Client: The target is an AsnC family transcriptional regulator from a Chloroflexota bacterium.

Target sequence: MRGYVLVGTDVGAARGVTKGLERIETEHCKILSVDTVTGQYDVIVQLEAASLDELGRAITEDVATINGVVSTLTCLVVNLS

Starting binder: PSDRWELVQDLYIEEDPDAIEVYALARRGRHEIVLSAAVRNPTPEQREEVKRLGREFAEFLRRLARQ

Here is the predicted structure of the unmutated complex.
């Protein structure tokens, strides 16, 4: 399954958080892309996990723990066609 | 505790002849996981798929909140 994690960072931390996200190596997920963005959130990460449980672990253990991450909002990719 | 996942909104489904909407939300401190989908004029297949995804996703959020 794929998801997008919208990441809020500390002031001035977006570059460091982006690099930290790009360097994630974990059994819980695969990082597909990391983009620094404008708007309410500062970084958007696309990731893939084998299950919803692995996704929850990736968010709590691998993404939220990066120095400078203040908040996250996770949205799953769905196919409604 | 604020460090635990909480089910802020359990599965909400609103279904009318010309629309379907699903919503669910879990939160742990400043971290949120959301399902939010609305489809206008859904086909029968889309209507059932939205409800199925809503139920599956809500069960995941309930499991998170039980950890």
């Amino acid at each position: 399954m794929r998801g997008y994690v919208l990441v809020g960072t500390d002031v001035g931390a977006a570059r460091g958080v982006t690099k930290g996200l790009e360097r994630i190596e974990t059994e819980h997920c695969k990082i597909l892309s990391v983009d620094t963005v404008t708007g309410q959130y500062d970084v958007i990460v696309q990731l893939e996990a084998a299950s919803l449980d692995e996704l929850g672990r990736a968010i709590t253990e691998d993404v939220a723990t990066i120095n400078g991450v203040v908040s996250t909002l996770t949205c799953l990719v769905v196919n409604l066609s | 505790p604020s460090d635990r996942w909480e089910l802020v909104q359990d599965l909400y489904i609103e279904e009318d002849p010309d629309a379907i909407e699903v919503y669910a939300l879990a939160r742990r401190g400043r971290h949120e996981i959301v399902l939010s989908a609305a489809v206008r004029n859904p086909t029968p297949e889309q209507r059932e798929e939205v409800k199925r995804l809503g139920r599956e996703f809500a069960e995941f959020l309930r499991r998170l909140a039980r950890q």

Consultant: All structures and binding effects here are model predictions, and experiments might show something different.

Client: The first candidate is H31T+Q46F+L53F. Binder His31 touches target Ala64 and Ser71 and hydrogen-bonds to Thr72; binder Gln46 bonds to target Leu80's backbone, and binder Leu53 meets target Val78.

Consultant: Predicted affinity decreases, and no reliable bound arrangement emerges. Losing side-chain hydrogen bonds may contribute. The start remains the working design.

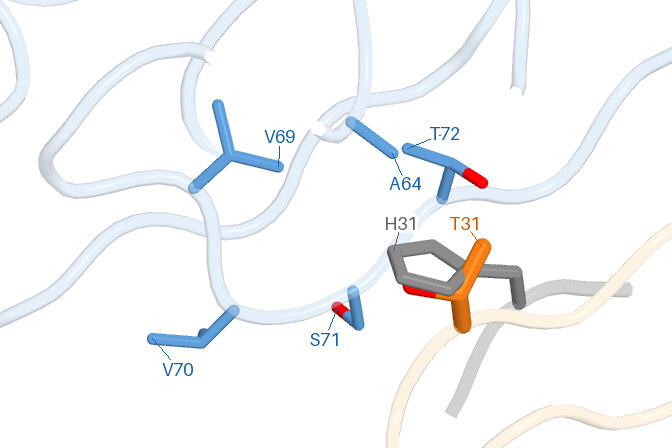
H31T near target Ala64, Ser71 and Thr72, with the old side chain gray, the new one orange and target residues blue. Only one of the repeated predictions is pictured each time, with dashes for its possible hydrogen bonds; the discussion ignores those that don't recur across predictions.

Client: What about R30G+H31P+R63A? Binder Arg30 touches target Val70 and Ser71 and, like His31, hydrogen-bonds to target Thr72. Binder Arg63 forms a salt bridge with target Asp53.

Consultant: The calculation strongly disfavors it and cannot place the binder confidently. Flexible glycine and proline, which lacks a backbone NH, may disrupt strand pairing, while alanine cannot keep the salt bridge.

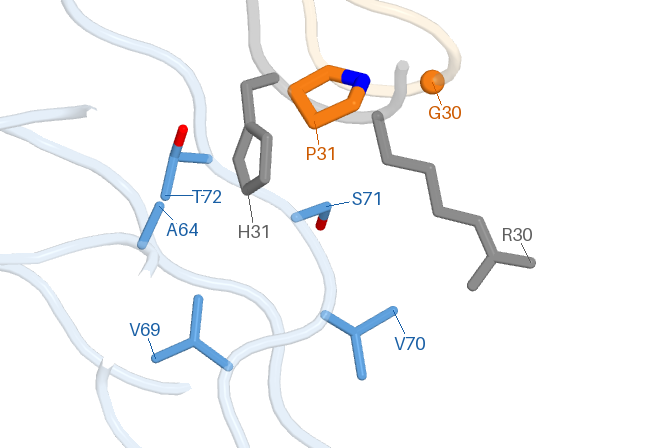
R30G+H31P overlaid on the earlier pose, near target Val70, Ser71 and Thr72.

Client: And V34Q+F57A? Binder Val34 touches target Leu73 and pairs backbones with Thr74; binder Phe57, on the helix, contacts target Leu52 and Leu76.

Consultant: Predicted affinity increases greatly, making this the working design. The binder shifts: its Gln34 adds a backbone bond to target Thr72, and its Ala57 touches only target Leu52. Binder Arg30, His31 and Glu32 gain bonds to target Asp10, Val69 and Val70, respectively, though binder Trp5 and Arg30 lose some contacts. Better strand pairing may explain the gain, but neither swap can be credited alone.

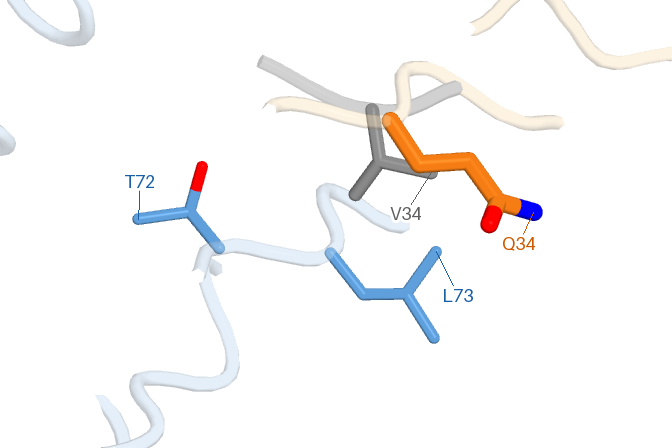
V34Q near target Thr72 and Leu73, with the old binder overlaid on the new pose.

Client: From there, V50Q+A57L? Binder Val50 rests against target Val78, and binder Ala57 against target Leu52.

Consultant: It scores far below the working design, with no dependable pose. Polar glutamine may suit the hydrophobic target Val78 poorly.

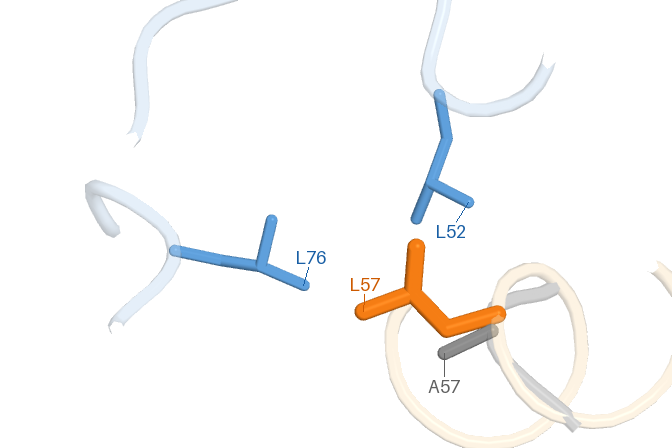
A57L overlaid on the earlier pose, near target Leu52 and Leu76.

Client: How does H31W+F60K fare? Binder His31 bonds to target Val69's backbone; binder Phe60 lies across target Asp53, Gly56, Arg57 and Thr60.

Consultant: Predicted affinity is lower. The binder sits differently, its Trp31 covering target Ile59, Ala64 and Val69 through Thr72, its Lys60 touching target Leu52. Tryptophan's wider contact may not repay the lost hydrogen bond and phenyl ring.

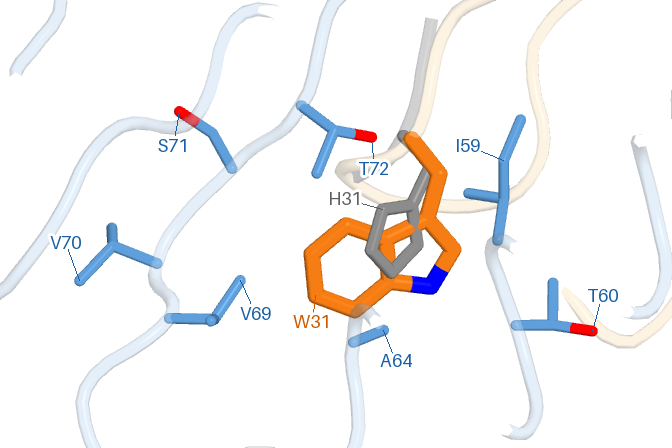
H31W near target Ile59, Ala64 and Val69, with the old binder overlaid on the new pose.

Client: What about A57L alone, at the contact with target Leu52?

Consultant: Predicted affinity is essentially unchanged, so alanine stays. Leucine keeps that contact, and binder Phe60 joins it. This points to V50Q as the likely problem in the earlier pair.

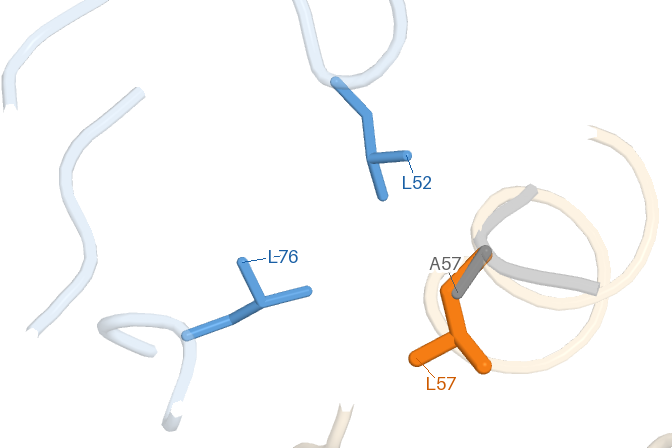
A57L beside target Leu52 and Leu76.

Client: And H31K, replacing the histidine that bonds to target Val69's backbone?

Consultant: The predicted effect is positive, and Lys31 enters the working design. It bonds to the backbones of both target Ala64 and Val69, probably because its long, flexible chain brings an amino group within reach of their carbonyls.

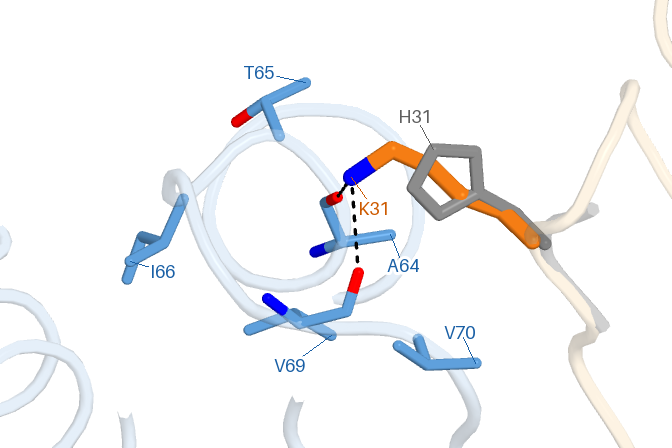
H31K beside target Ala64, Thr65, Ile66 and Val69.

Client: Consider K31N+E56D. Binder Lys31 makes those bonds, while binder Glu56 only grazes target Leu52.

Consultant: This candidate scores below the working design. Binder Asp56 settles against target Leu52, but binder Asn31 bonds only to target Val69. Asparagine may be too short to bridge both sites.

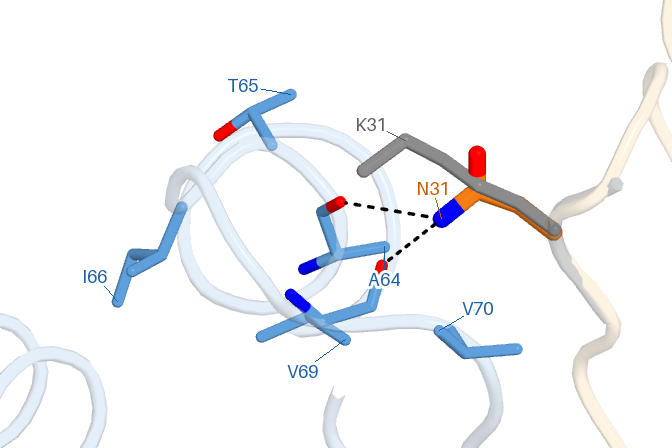
K31N beside target Ala64 and Val69.

Client: What happens with L53Y+A57W? Binder Leu53 now touches target Met1, and binder Ala57 target Leu52.

Consultant: Predicted affinity decreases sharply. The tyrosine reaches target Met1, Leu52 and Leu76, and the tryptophan target Leu52, Gly56 and Ile59. However, binder Ser36 loses its hydrogen bonds to target Thr74 and Leu76, suggesting that the bulky rings pry the strands apart.

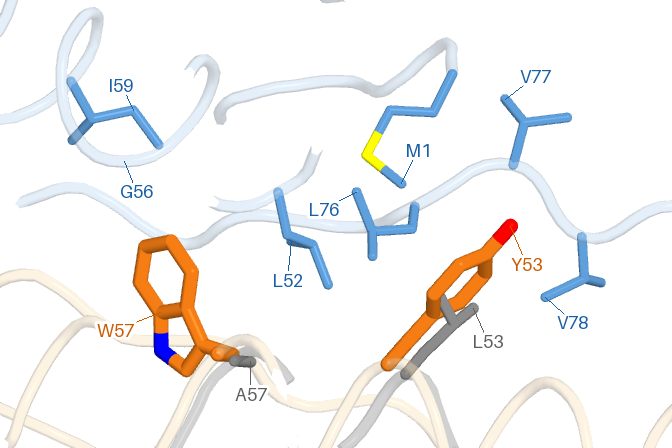
L53Y+A57W among target Met1, Leu52, Gly56, Ile59 and Leu76.

Client: And L35I? Binder Leu35, on the strand, leans on target Thr74.

Consultant: It scores about level, so leucine stays. Isoleucine touches target Leu76 as well as Thr74, but the two similar side chains apparently serve equally well.

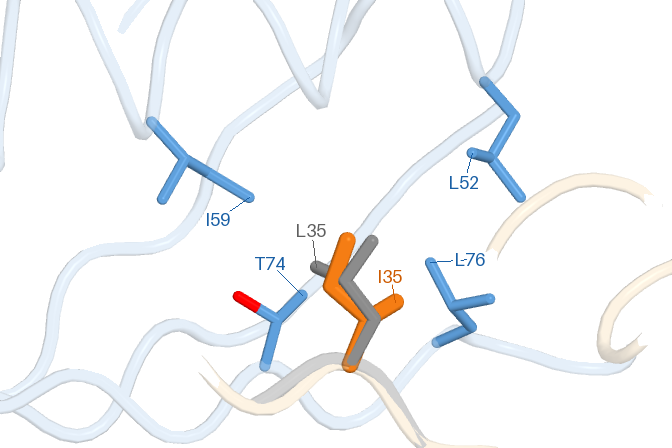
L35I beside target Thr74 and Leu76.

Client: How about E49A+A57M? On the binder helix, Glu49 contacts target Leu80 and Ala57 contacts target Leu52.

Consultant: The predicted effect is negative. Methionine adds target Leu76, while binder Ala49 makes no lasting contact. Either the lost contact or the longer side chain could be responsible.

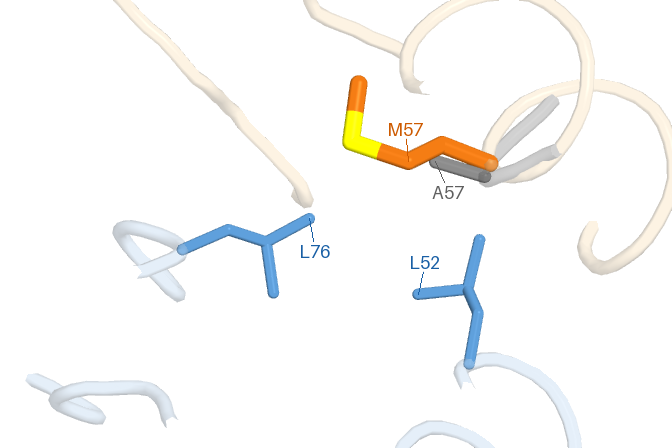
A57M beside target Leu52 and Leu76.

Client: Take K31I+I33L+L35A. Binder Lys31 bonds to target Ala64 and Val69, binder Ile33 touches target Ile59 and Thr60, and binder Leu35 meets target Thr74.

Consultant: Predicted affinity is much lower, and the binder's placement is uncertain. Isoleucine cannot reproduce lysine's side-chain hydrogen bonds, and the other swaps may loosen the strand's packing.

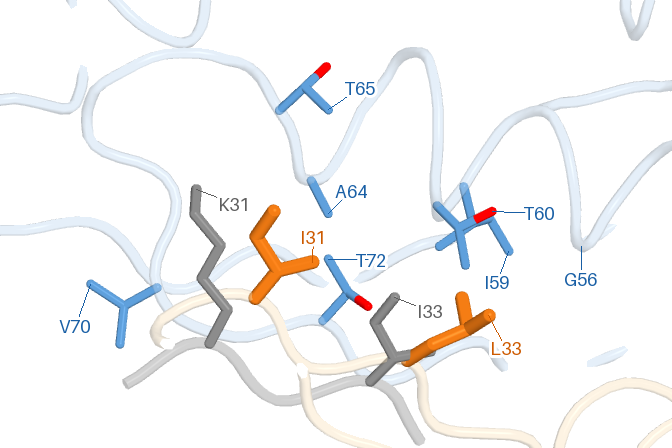
K31I+I33L overlaid on the earlier pose, near target Ile59, Thr60 and Ala64.

Client: What of L35E+E49Q+F60L? Those binder residues touch target Thr74, Leu80 and the helix around Gly56, respectively.

Consultant: It is heavily disfavored by the calculation, with no convincing complex. Burying a charge near target Thr74 or losing the flat ring could each be costly.

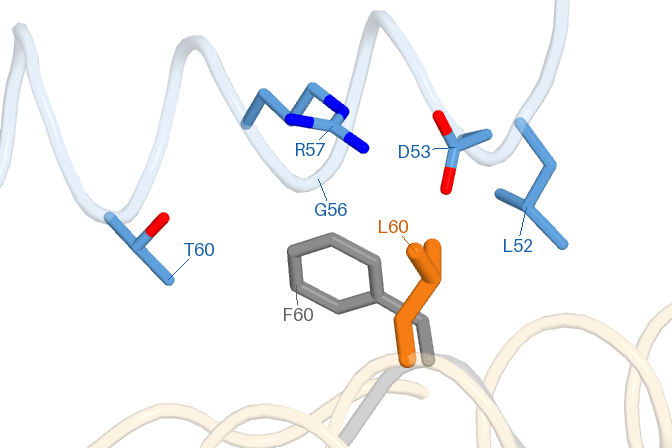
F60L beside target Asp53, Gly56, Arg57 and Thr60.

Client: And F60R alone, replacing the ring lying on that target helix?

Consultant: It scores far below the working design and yields no reliable pose. Target Gly56 has no side chain, probably leaving a shallow surface that suits a flat ring better than a flexible, charged chain. Target Arg57 might also repel arginine.

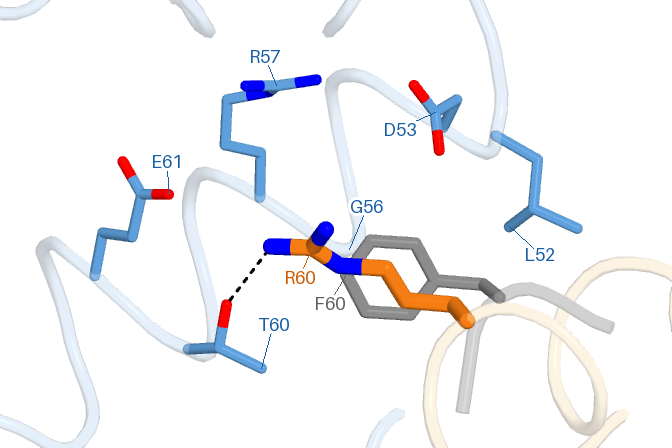
F60R beside target Asp53, Gly56, Arg57 and Thr60.

Client: What does D16T+I33V+R40L do? Binder Ile33 contacts target Ile59 and Thr60; binder Asp16 and Arg40 have no persistent target contact.

Consultant: Predicted affinity is higher, and all three swaps join the working design. Valine keeps the same partners, and the other two still lack steady ones. Target Thr60 gains binder Trp5 and loses binder Phe60. These contacts don't explain the improvement.

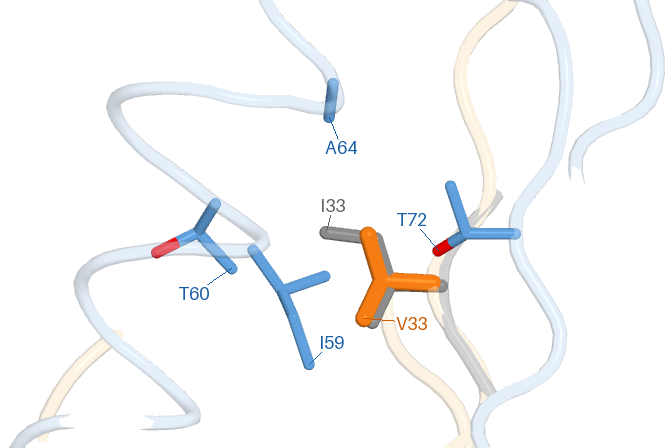
I33V beside target Ile59 and Thr60.

Client: How about E56D alone? Binder Glu56 just brushes target Leu52.

Consultant: The predicted effect is neutral, so glutamate stays. Aspartate sits more fully against target Leu52 without apparent benefit, which suggests K31N caused the earlier pair's decrease.

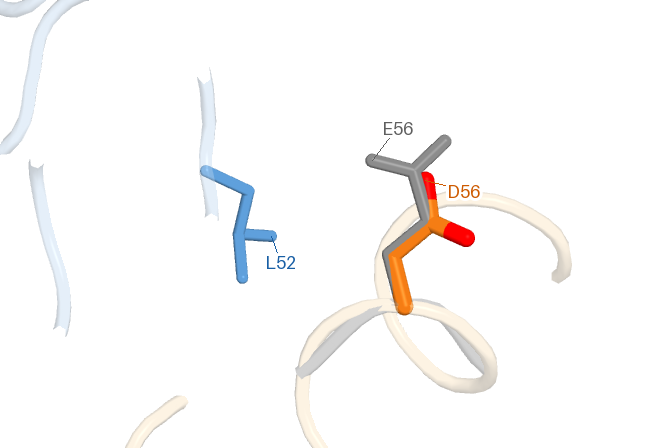
E56D beside target Leu52.

Client: And E32A+V33F? Binder Glu32 pairs backbones with target Val70 and Thr72 and touches Ser71; binder Val33 meets target Ile59 and Thr60.

Consultant: Predicted affinity decreases steeply, and no trustworthy pose emerges. Alanine can still make backbone bonds, so crowding by phenylalanine is plausible, though the swaps aren't separated.

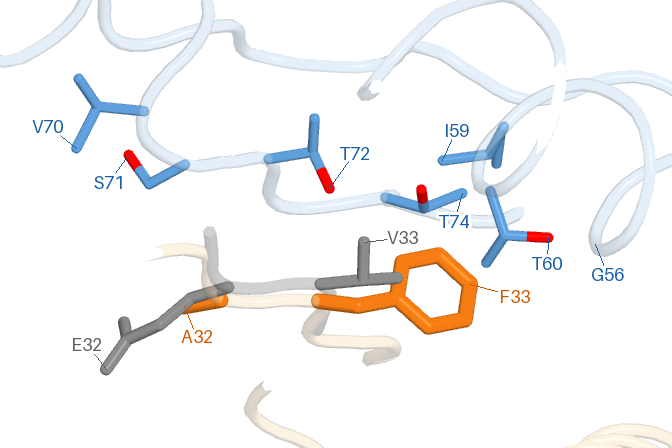
E32A+V33F near target Ile59, Thr60, Val70, Ser71 and Thr72.

Client: Which design comes out best overall?

Consultant: The one carrying D16T+H31K+I33V+V34Q+R40L+F57A, with a confidently modelled interface and predicted affinity far above the start.

Its sequence: PSDRWELVQDLYIEETPDAIEVYALARRGRKEVQLSAAVLNPTPEQREEVKRLGREAAEFLRRLARQ

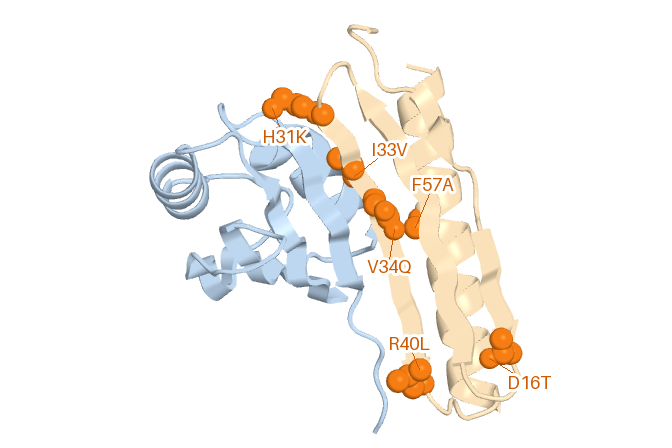
The whole complex, with the target pale blue, the binder pale orange and side chains differing from the start as orange spheres.

Client: So what does this target want from a binder?

Consultant: The predictions favor a binder strand whose residues 32, 34 and 36 pair backbones with the target strand from Val70 to Leu76. Alongside, they favor lysine at binder position 31, reaching the backbone of target Ala64 and Val69, and modest hydrophobic side chains at binder positions 33 and 35.

On the binder helix, they favor Phe60 over target Gly56, hydrophobic Val50 against target Val78, and alanine at 57, with leucine tolerated. Binder Arg30 and Arg63 add salt bridges to target Asp10 and Asp53, though their individual worth is untested.

They disfavor positive charge at binder position 60. Judging from combined swaps, they also argue against a polar residue at 50, glycine and proline at the strand's start, and large rings at 33, 53 or 57. Extra packing seems a poor trade when it costs strand pairing.